Side-chain swaps in a nanobody against a CHC2 zinc finger protein

The target, a CHC2 zinc finger domain-containing protein from Negativicutes: MRDPRMEAFVQQVRAGTDILAVVQSYVSLKRKGNRYWGCCPFHSEKTASFSVVPSEGFFYCFGCHAGGDAFKFLSLIEHITPFEAILRQAEQLGIERPARKRDAQVHI

The starting binder, a nanobody: DVQLVESGGGSVQAGGSLRLSCAASGRTSSIDLMAWFRQAPGKEREFVVAISWSDGSSSYADSVKGRFTISVDNAKDTVYLQMNSLKPEDTAVYYCAAAALVGGGGDFKEYWGLGTQVTVSS

The site is a set of strands and loops displaying the target's aromatic Trp37, Phe58, Tyr60 and Phe62, with Lys32, Arg35 and His65 nearby. The binder meets it with all three CDR loops and some framework, and its Asp32 forms a salt bridge with target Arg35. Numbering is sequential along each chain and follows no antibody scheme.

Every structure and outcome here comes from computation, not experiment. Each step is compared with the reference, the best design so far.

Step 1 tries S52R and D55N in CDR2 with E110I in CDR3: probable severe impairment. No reliable bound structure emerges. In the reference, binder Glu110 hydrogen bonds to target Tyr60 and His65, which isoleucine's side chain cannot do. Binder Ser52 grazes target Arg35, so arginine there could bring like charges together, while binder Asp55 bonds to the backbone of target Asn34. Any of the swaps could be responsible.

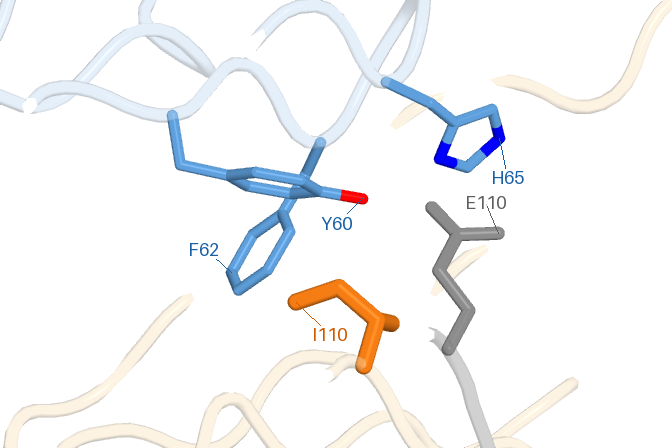
E110I beside target Tyr60, Phe62 and His65, with the old side chain gray, the new one orange and target residues blue. These views use one predicted model apiece and draw its polar contacts as dashes; the discussion ignores those that don't recur across predictions.

In step 2's variant, with L33P and A35T in CDR1 and S58T in CDR2, the binder's predicted hold is much weaker. Its placement becomes uncertain. Binder Leu33 normally lies against target Arg35, Trp37, Tyr60 and Phe62, a spread that proline may be unable to cover. However, binder Ala35 also touches target Phe62, and binder Ser58 bonds through its backbone to target Lys32, so the causes cannot be separated.

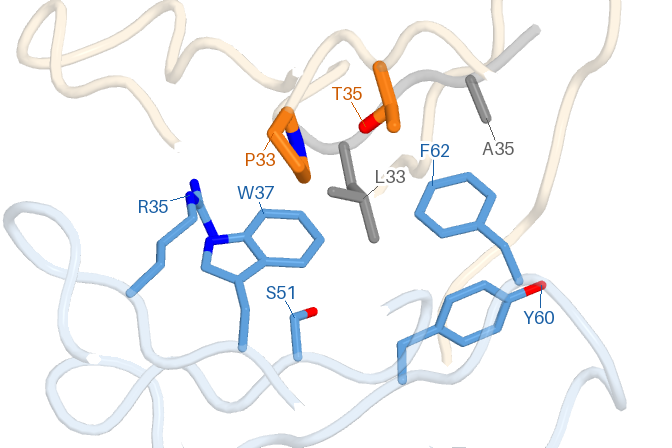
L33P and A35T with target Arg35, Trp37, Ser51, Tyr60 and Phe62.

Step 3 examines A35I alone, and predicted binding worsens. The methyl group of binder Ala35 rests on target Phe62, whereas the isoleucine variant has no dependable pose. A hydrophobic group suits an aromatic ring chemically, so the likely difficulty is room.

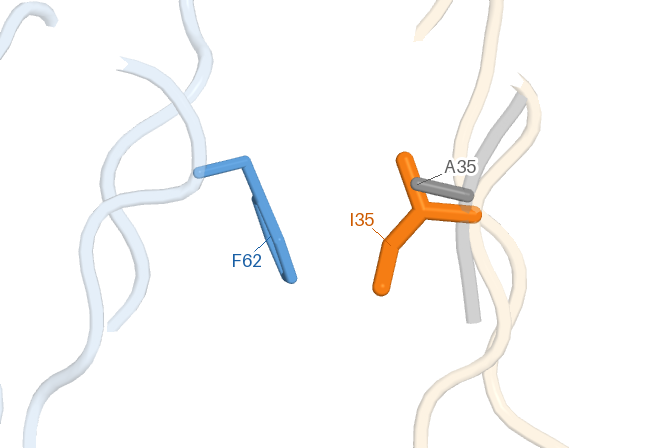
A35I next to target Phe62.

Step 4 brings D55F: probable impairment. Binder Asp55 sits against target Gly33 and hydrogen bonds to the backbone of target Asn34. A phenyl ring cannot make that bond, which may be why the variant finds no convincing placement.

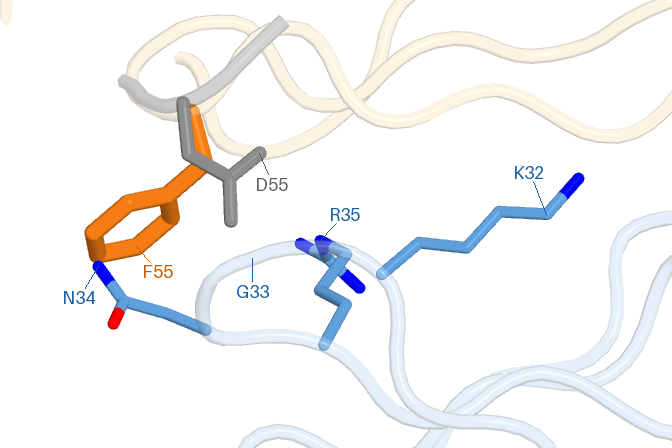
D55F, laid onto the reference's pose, near target Lys32, Gly33, Asn34 and Arg35.

With A35L in step 5, the expected hold is far weaker, and the pose is again unresolved. Leucine branches farther from the backbone than isoleucine, yet neither replaces binder Ala35 successfully against target Phe62. This points to size more than branching.

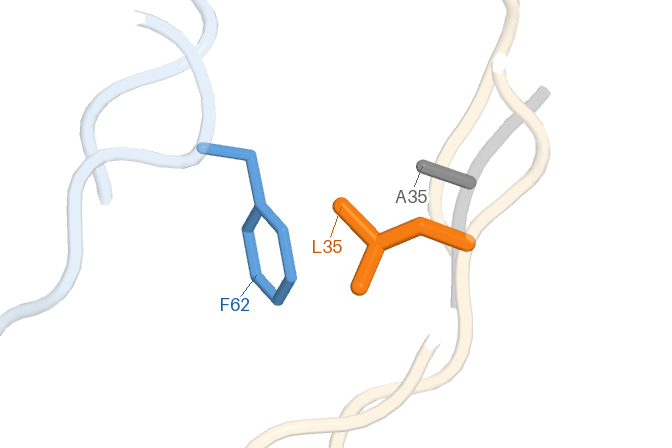
A35L beside target Phe62.

Step 6 concerns S52T, and computed binding worsens. Where binder Ser52 only brushes target Arg35, threonine presses against it and forms a hydrogen bond. These added contacts do not explain the decline, a reminder that a richer contact pattern need not mean a better design.

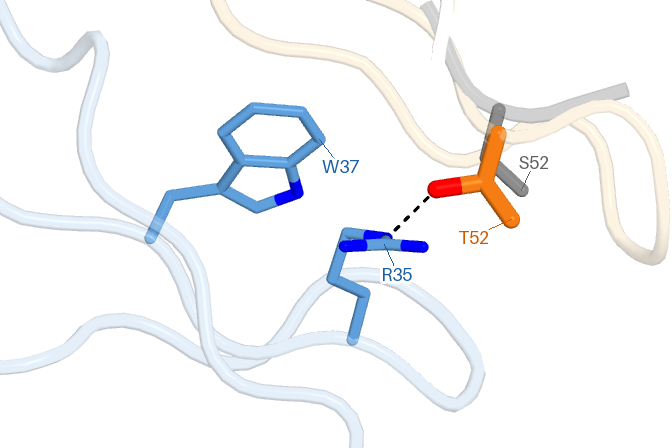
S52T with target Arg35 and Trp37.

Step 7 makes A50V in CDR2: probable improvement. Like the alanine, binder Val50 touches target Trp37 and Phe62, and its extra methyl groups may fill the space beside those rings more snugly. The gain comes even though binder Leu33 loses touch with target Trp37. This variant becomes the reference.

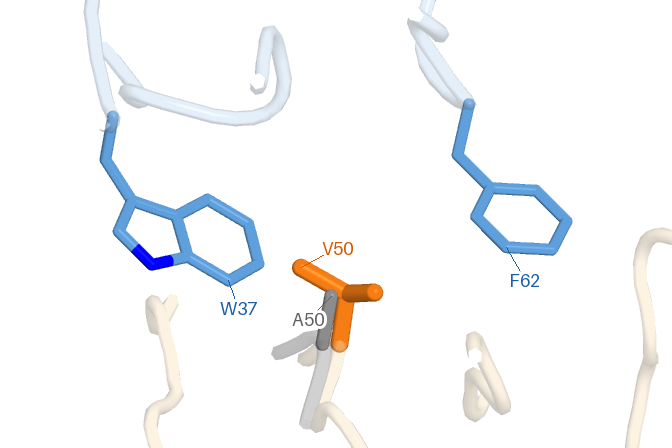
A50V against target Trp37 and Phe62.

In step 8, combining A35V with the CDR3 swaps A97Y and A99M, the modelled hold is much weaker. No trustworthy complex results. All three binder alanines lie at or near target Phe62, with Ala99 also meeting target Tyr60. Enlarging them together plausibly crowds this patch, though no single swap can be blamed.

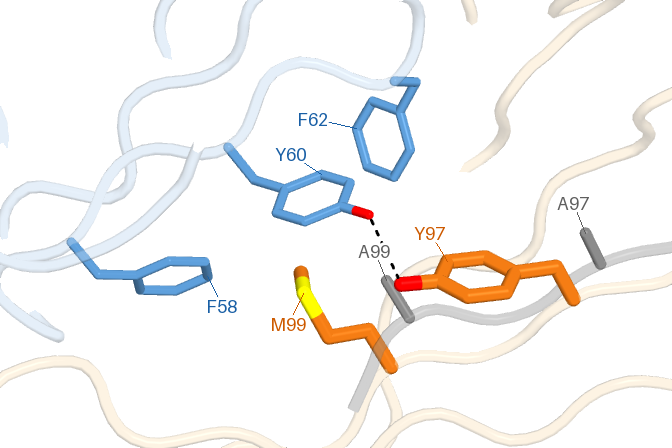
A99M and A97Y near target Phe58, Tyr60 and Phe62.

Step 9 turns to S57D in CDR2, and predicted binding worsens sharply. Binder Ser57 nestles against target Lys32 and Trp37 and hydrogen bonds to the latter. Aspartate might seem a natural partner for the lysine, but the variant has no clear pose. Disturbing the serine's fit is a possible cause, at least in this reference.

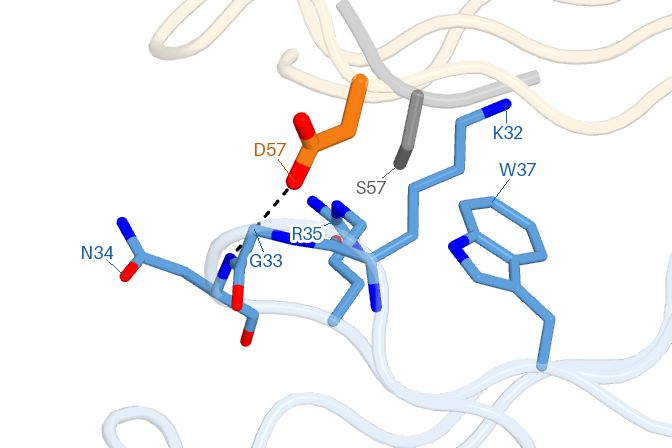
S57D with target Lys32, Gly33, Asn34, Arg35 and Trp37.

Step 10 applies M34V in CDR1: probable improvement. Both methionine and valine only skim target Phe62. The new contacts appear elsewhere, with binder Asp32 reaching target Phe58 and binder Ser52 settling against target Arg35. The effect therefore seems indirect, perhaps a shift in how the loops sit. The reference now carries A50V and M34V.

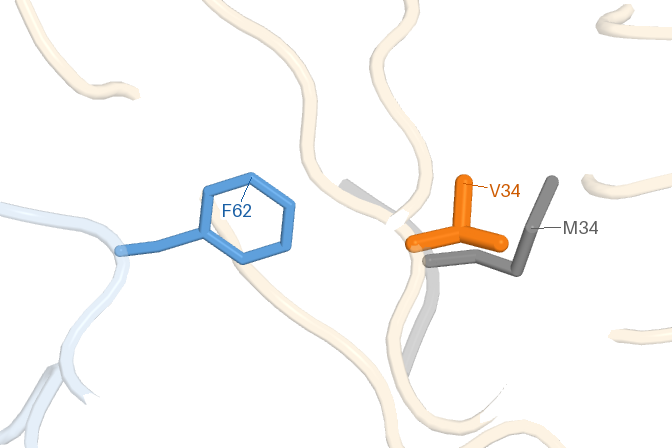
M34V near target Phe62.

In step 11's variant, with A35G in CDR1 and L101P and G106K in CDR3, the predicted hold is stronger. Binder Gly35 draws back to a faint touch on target Phe62, and binder Phe47 regains contact with that ring. Binder Pro101 keeps the leucine's contact with target Phe58 and may stiffen the loop. Binder Gly106 was skirting target Phe58, Gly67 and Gly68, and its lysine replacement lies near target Arg14, a seemingly unfavorable pairing of positive charges. Binder Ala97 and Ala99 also leave target Phe62, and binder Ser59 eases off target Ala48. These mixed changes do not identify the source of the gain, and all three swaps join the reference.

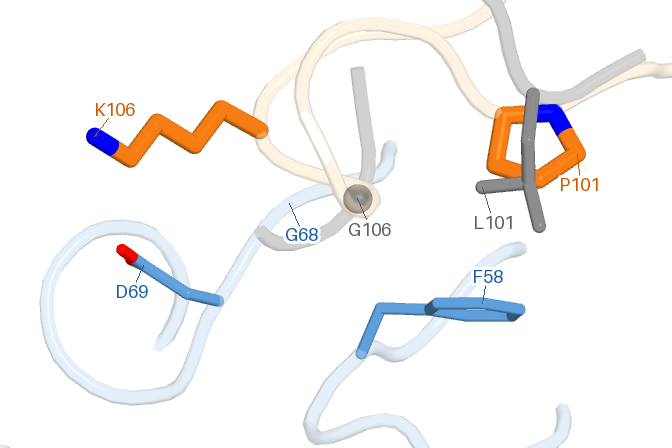
G106K and L101P with target Phe58, Gly68 and Asp69.

Step 12 looks at S59T in CDR2, and computed binding holds about level. Threonine preserves binder Ser59's contact with target Trp37 and its hydrogen bond to the backbone of target Ala48, while fitting closer to that alanine. Keeping the hydroxyl probably explains the tolerance. The reference retains serine.

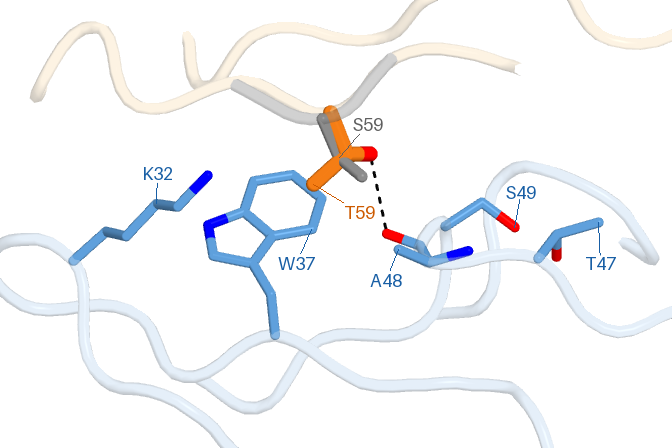
S59T with target Lys32, Trp37, Thr47, Ala48 and Ser49.

Step 13 introduces G35M: probable severe impairment. Methionine makes the firm contact with target Phe62 that binder Gly35 lacks. Meanwhile binder Phe47 parts from target Ser49, and binder Ser57 loses both its contact and its hydrogen bond with target Trp37. The long side chain appears to wedge the surfaces apart.

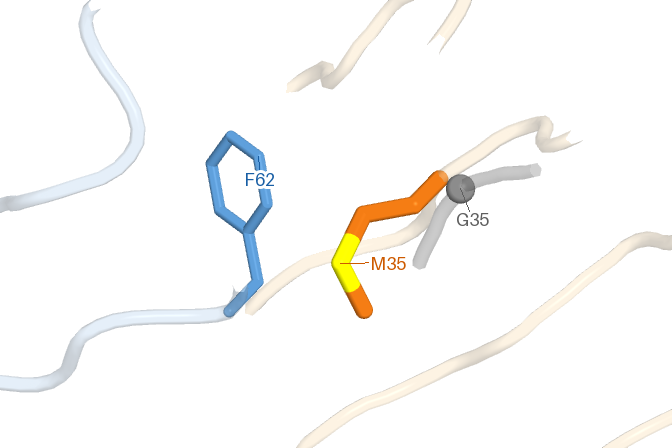
G35M against target Phe62.

With G35Q in step 14, the expected hold is far weaker, and the binder has no settled position. Binder Gly35 leaves room beside target Phe62, where glutamine would add both bulk and a polar amide. Polar and nonpolar enlargements alike fare poorly here, which suggests a limit on size.

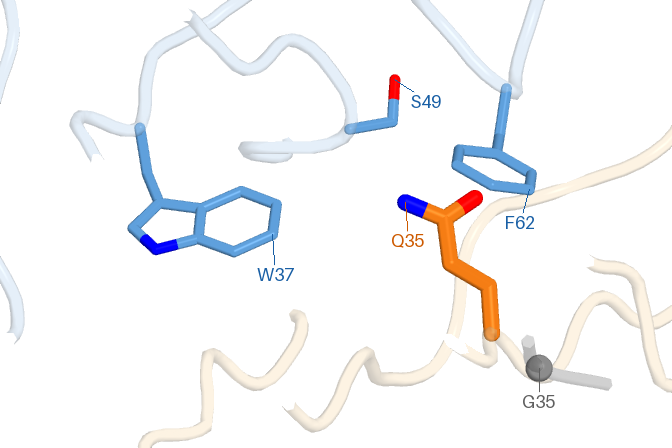
G35Q near target Trp37, Ser49 and Phe62.

Step 15 examines the reversal V50A, and predicted binding is essentially unchanged. Alanine still meets target Trp37 and Phe62. Binder Ala97 and Ala99 return to target Phe62, while binder Ser57 sits less closely against target Trp37. These shifts may offset each other, so valine's earlier advantage seems to depend on its neighbors. Val50 stays in the reference.

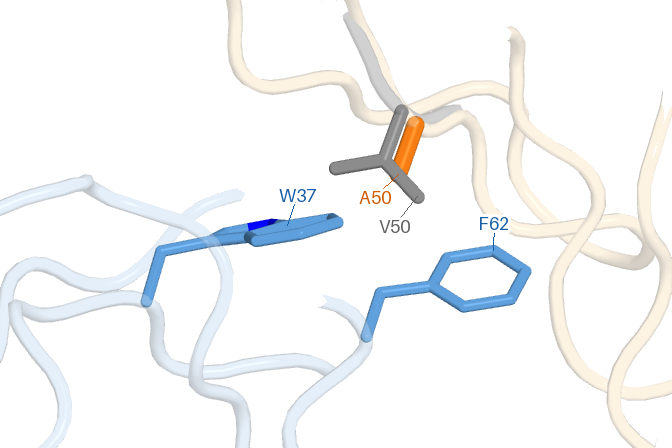
V50A with target Trp37 and Phe62.

Step 16 combines S57D, A97L and A99M: probably a wash. Binder Asp57 stays against target Lys32 and Trp37 but lacks the serine's hydrogen bond. Binder Leu97 reaches target Phe62, which alanine only neared, and binder Met99 keeps the contact with target Tyr60. Elsewhere, binder Phe37 and Phe108 gain target Gly63 and Gly68, respectively, while binder Asp32, Ser52 and Asp55 lose their links to target Phe58, Arg35 and Asn34. S57D is far costlier in step 9, so either its companions or the newer background may compensate. The reference stands.

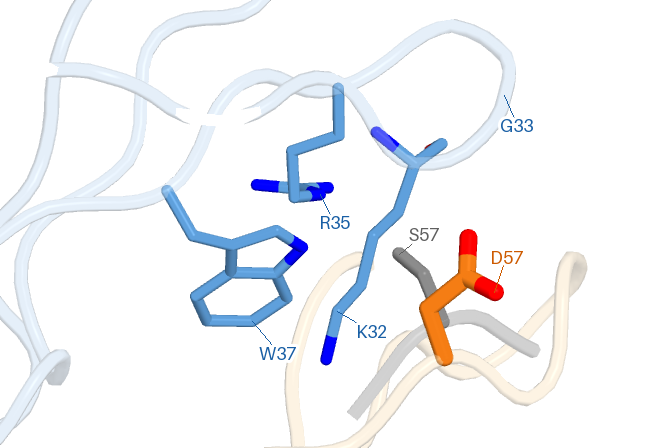
S57D beside target Lys32, Gly33, Arg35 and Trp37.

In step 17's variant, with L33Y, D55Q and S59L, the modelled hold is much weaker, with no credible pose. Tyrosine may be too large for binder Leu33's place among target Arg35, Trp37, Tyr60 and Phe62. Glutamine could disrupt binder Asp55's bond to the backbone of target Asn34, and leucine's side chain cannot reproduce binder Ser59's bond to that of target Ala48. Their separate costs are unknown.

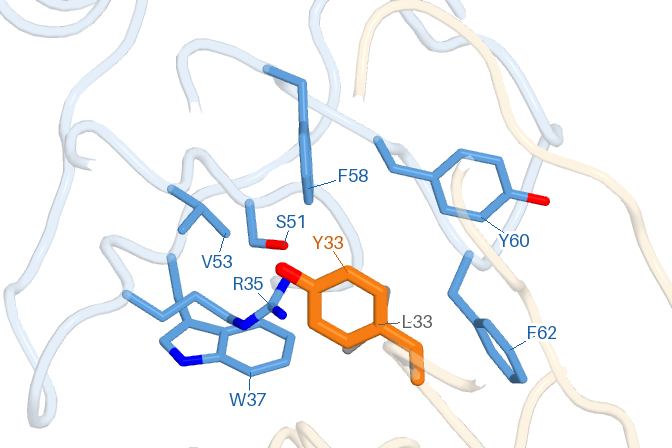
L33Y, laid onto the reference's pose, with target Arg35, Trp37, Ser51, Val53, Phe58, Tyr60 and Phe62.

The best design overall comes from step 11 and carries M34V, A35G, A50V, L101P and G106K. Its interface is confidently modelled, and it is predicted to bind far better than the start.

Its sequence: DVQLVESGGGSVQAGGSLRLSCAASGRTSSIDLVGWFRQAPGKEREFVVVISWSDGSSSYADSVKGRFTISVDNAKDTVYLQMNSLKPEDTAVYYCAAAAPVGGGKDFKEYWGLGTQVTVSS

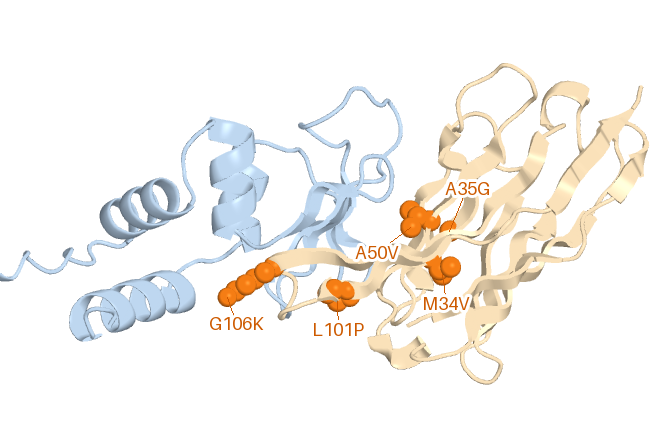
The final complex, with the target pale blue, the binder pale orange and side chains that differ from the start as orange spheres.

For this target, the predictions favor a close hydrophobic fit over the aromatic patch. Binder Leu33, Phe37, Phe47 and Val50 surround target Phe62, with Leu33 and Val50 also covering target Trp37. Binder Ala99, Pro101 and Phe108 cover target Phe58 and Tyr60 between them. On the binder, position 35 does best with glycine or alanine, position 50 accepts valine or alanine, and position 34 prefers valine to methionine. Gly35, Pro101 and Lys106 are supported only as a group.

Around that patch, the favored design keeps polar partners: binder Asp32 and Ser52 for target Arg35, binder Ser57 for target Trp37, and binder Glu110 for target Tyr60 and His65. Binder Asp55 and a serine or threonine at 59 engage the target's backbone. The predictions discourage bulk at binder position 35, phenylalanine at 55, threonine at 52 and aspartate introduced alone at 57. Above all, they warn against gaining a contact at the expense of the surrounding fit.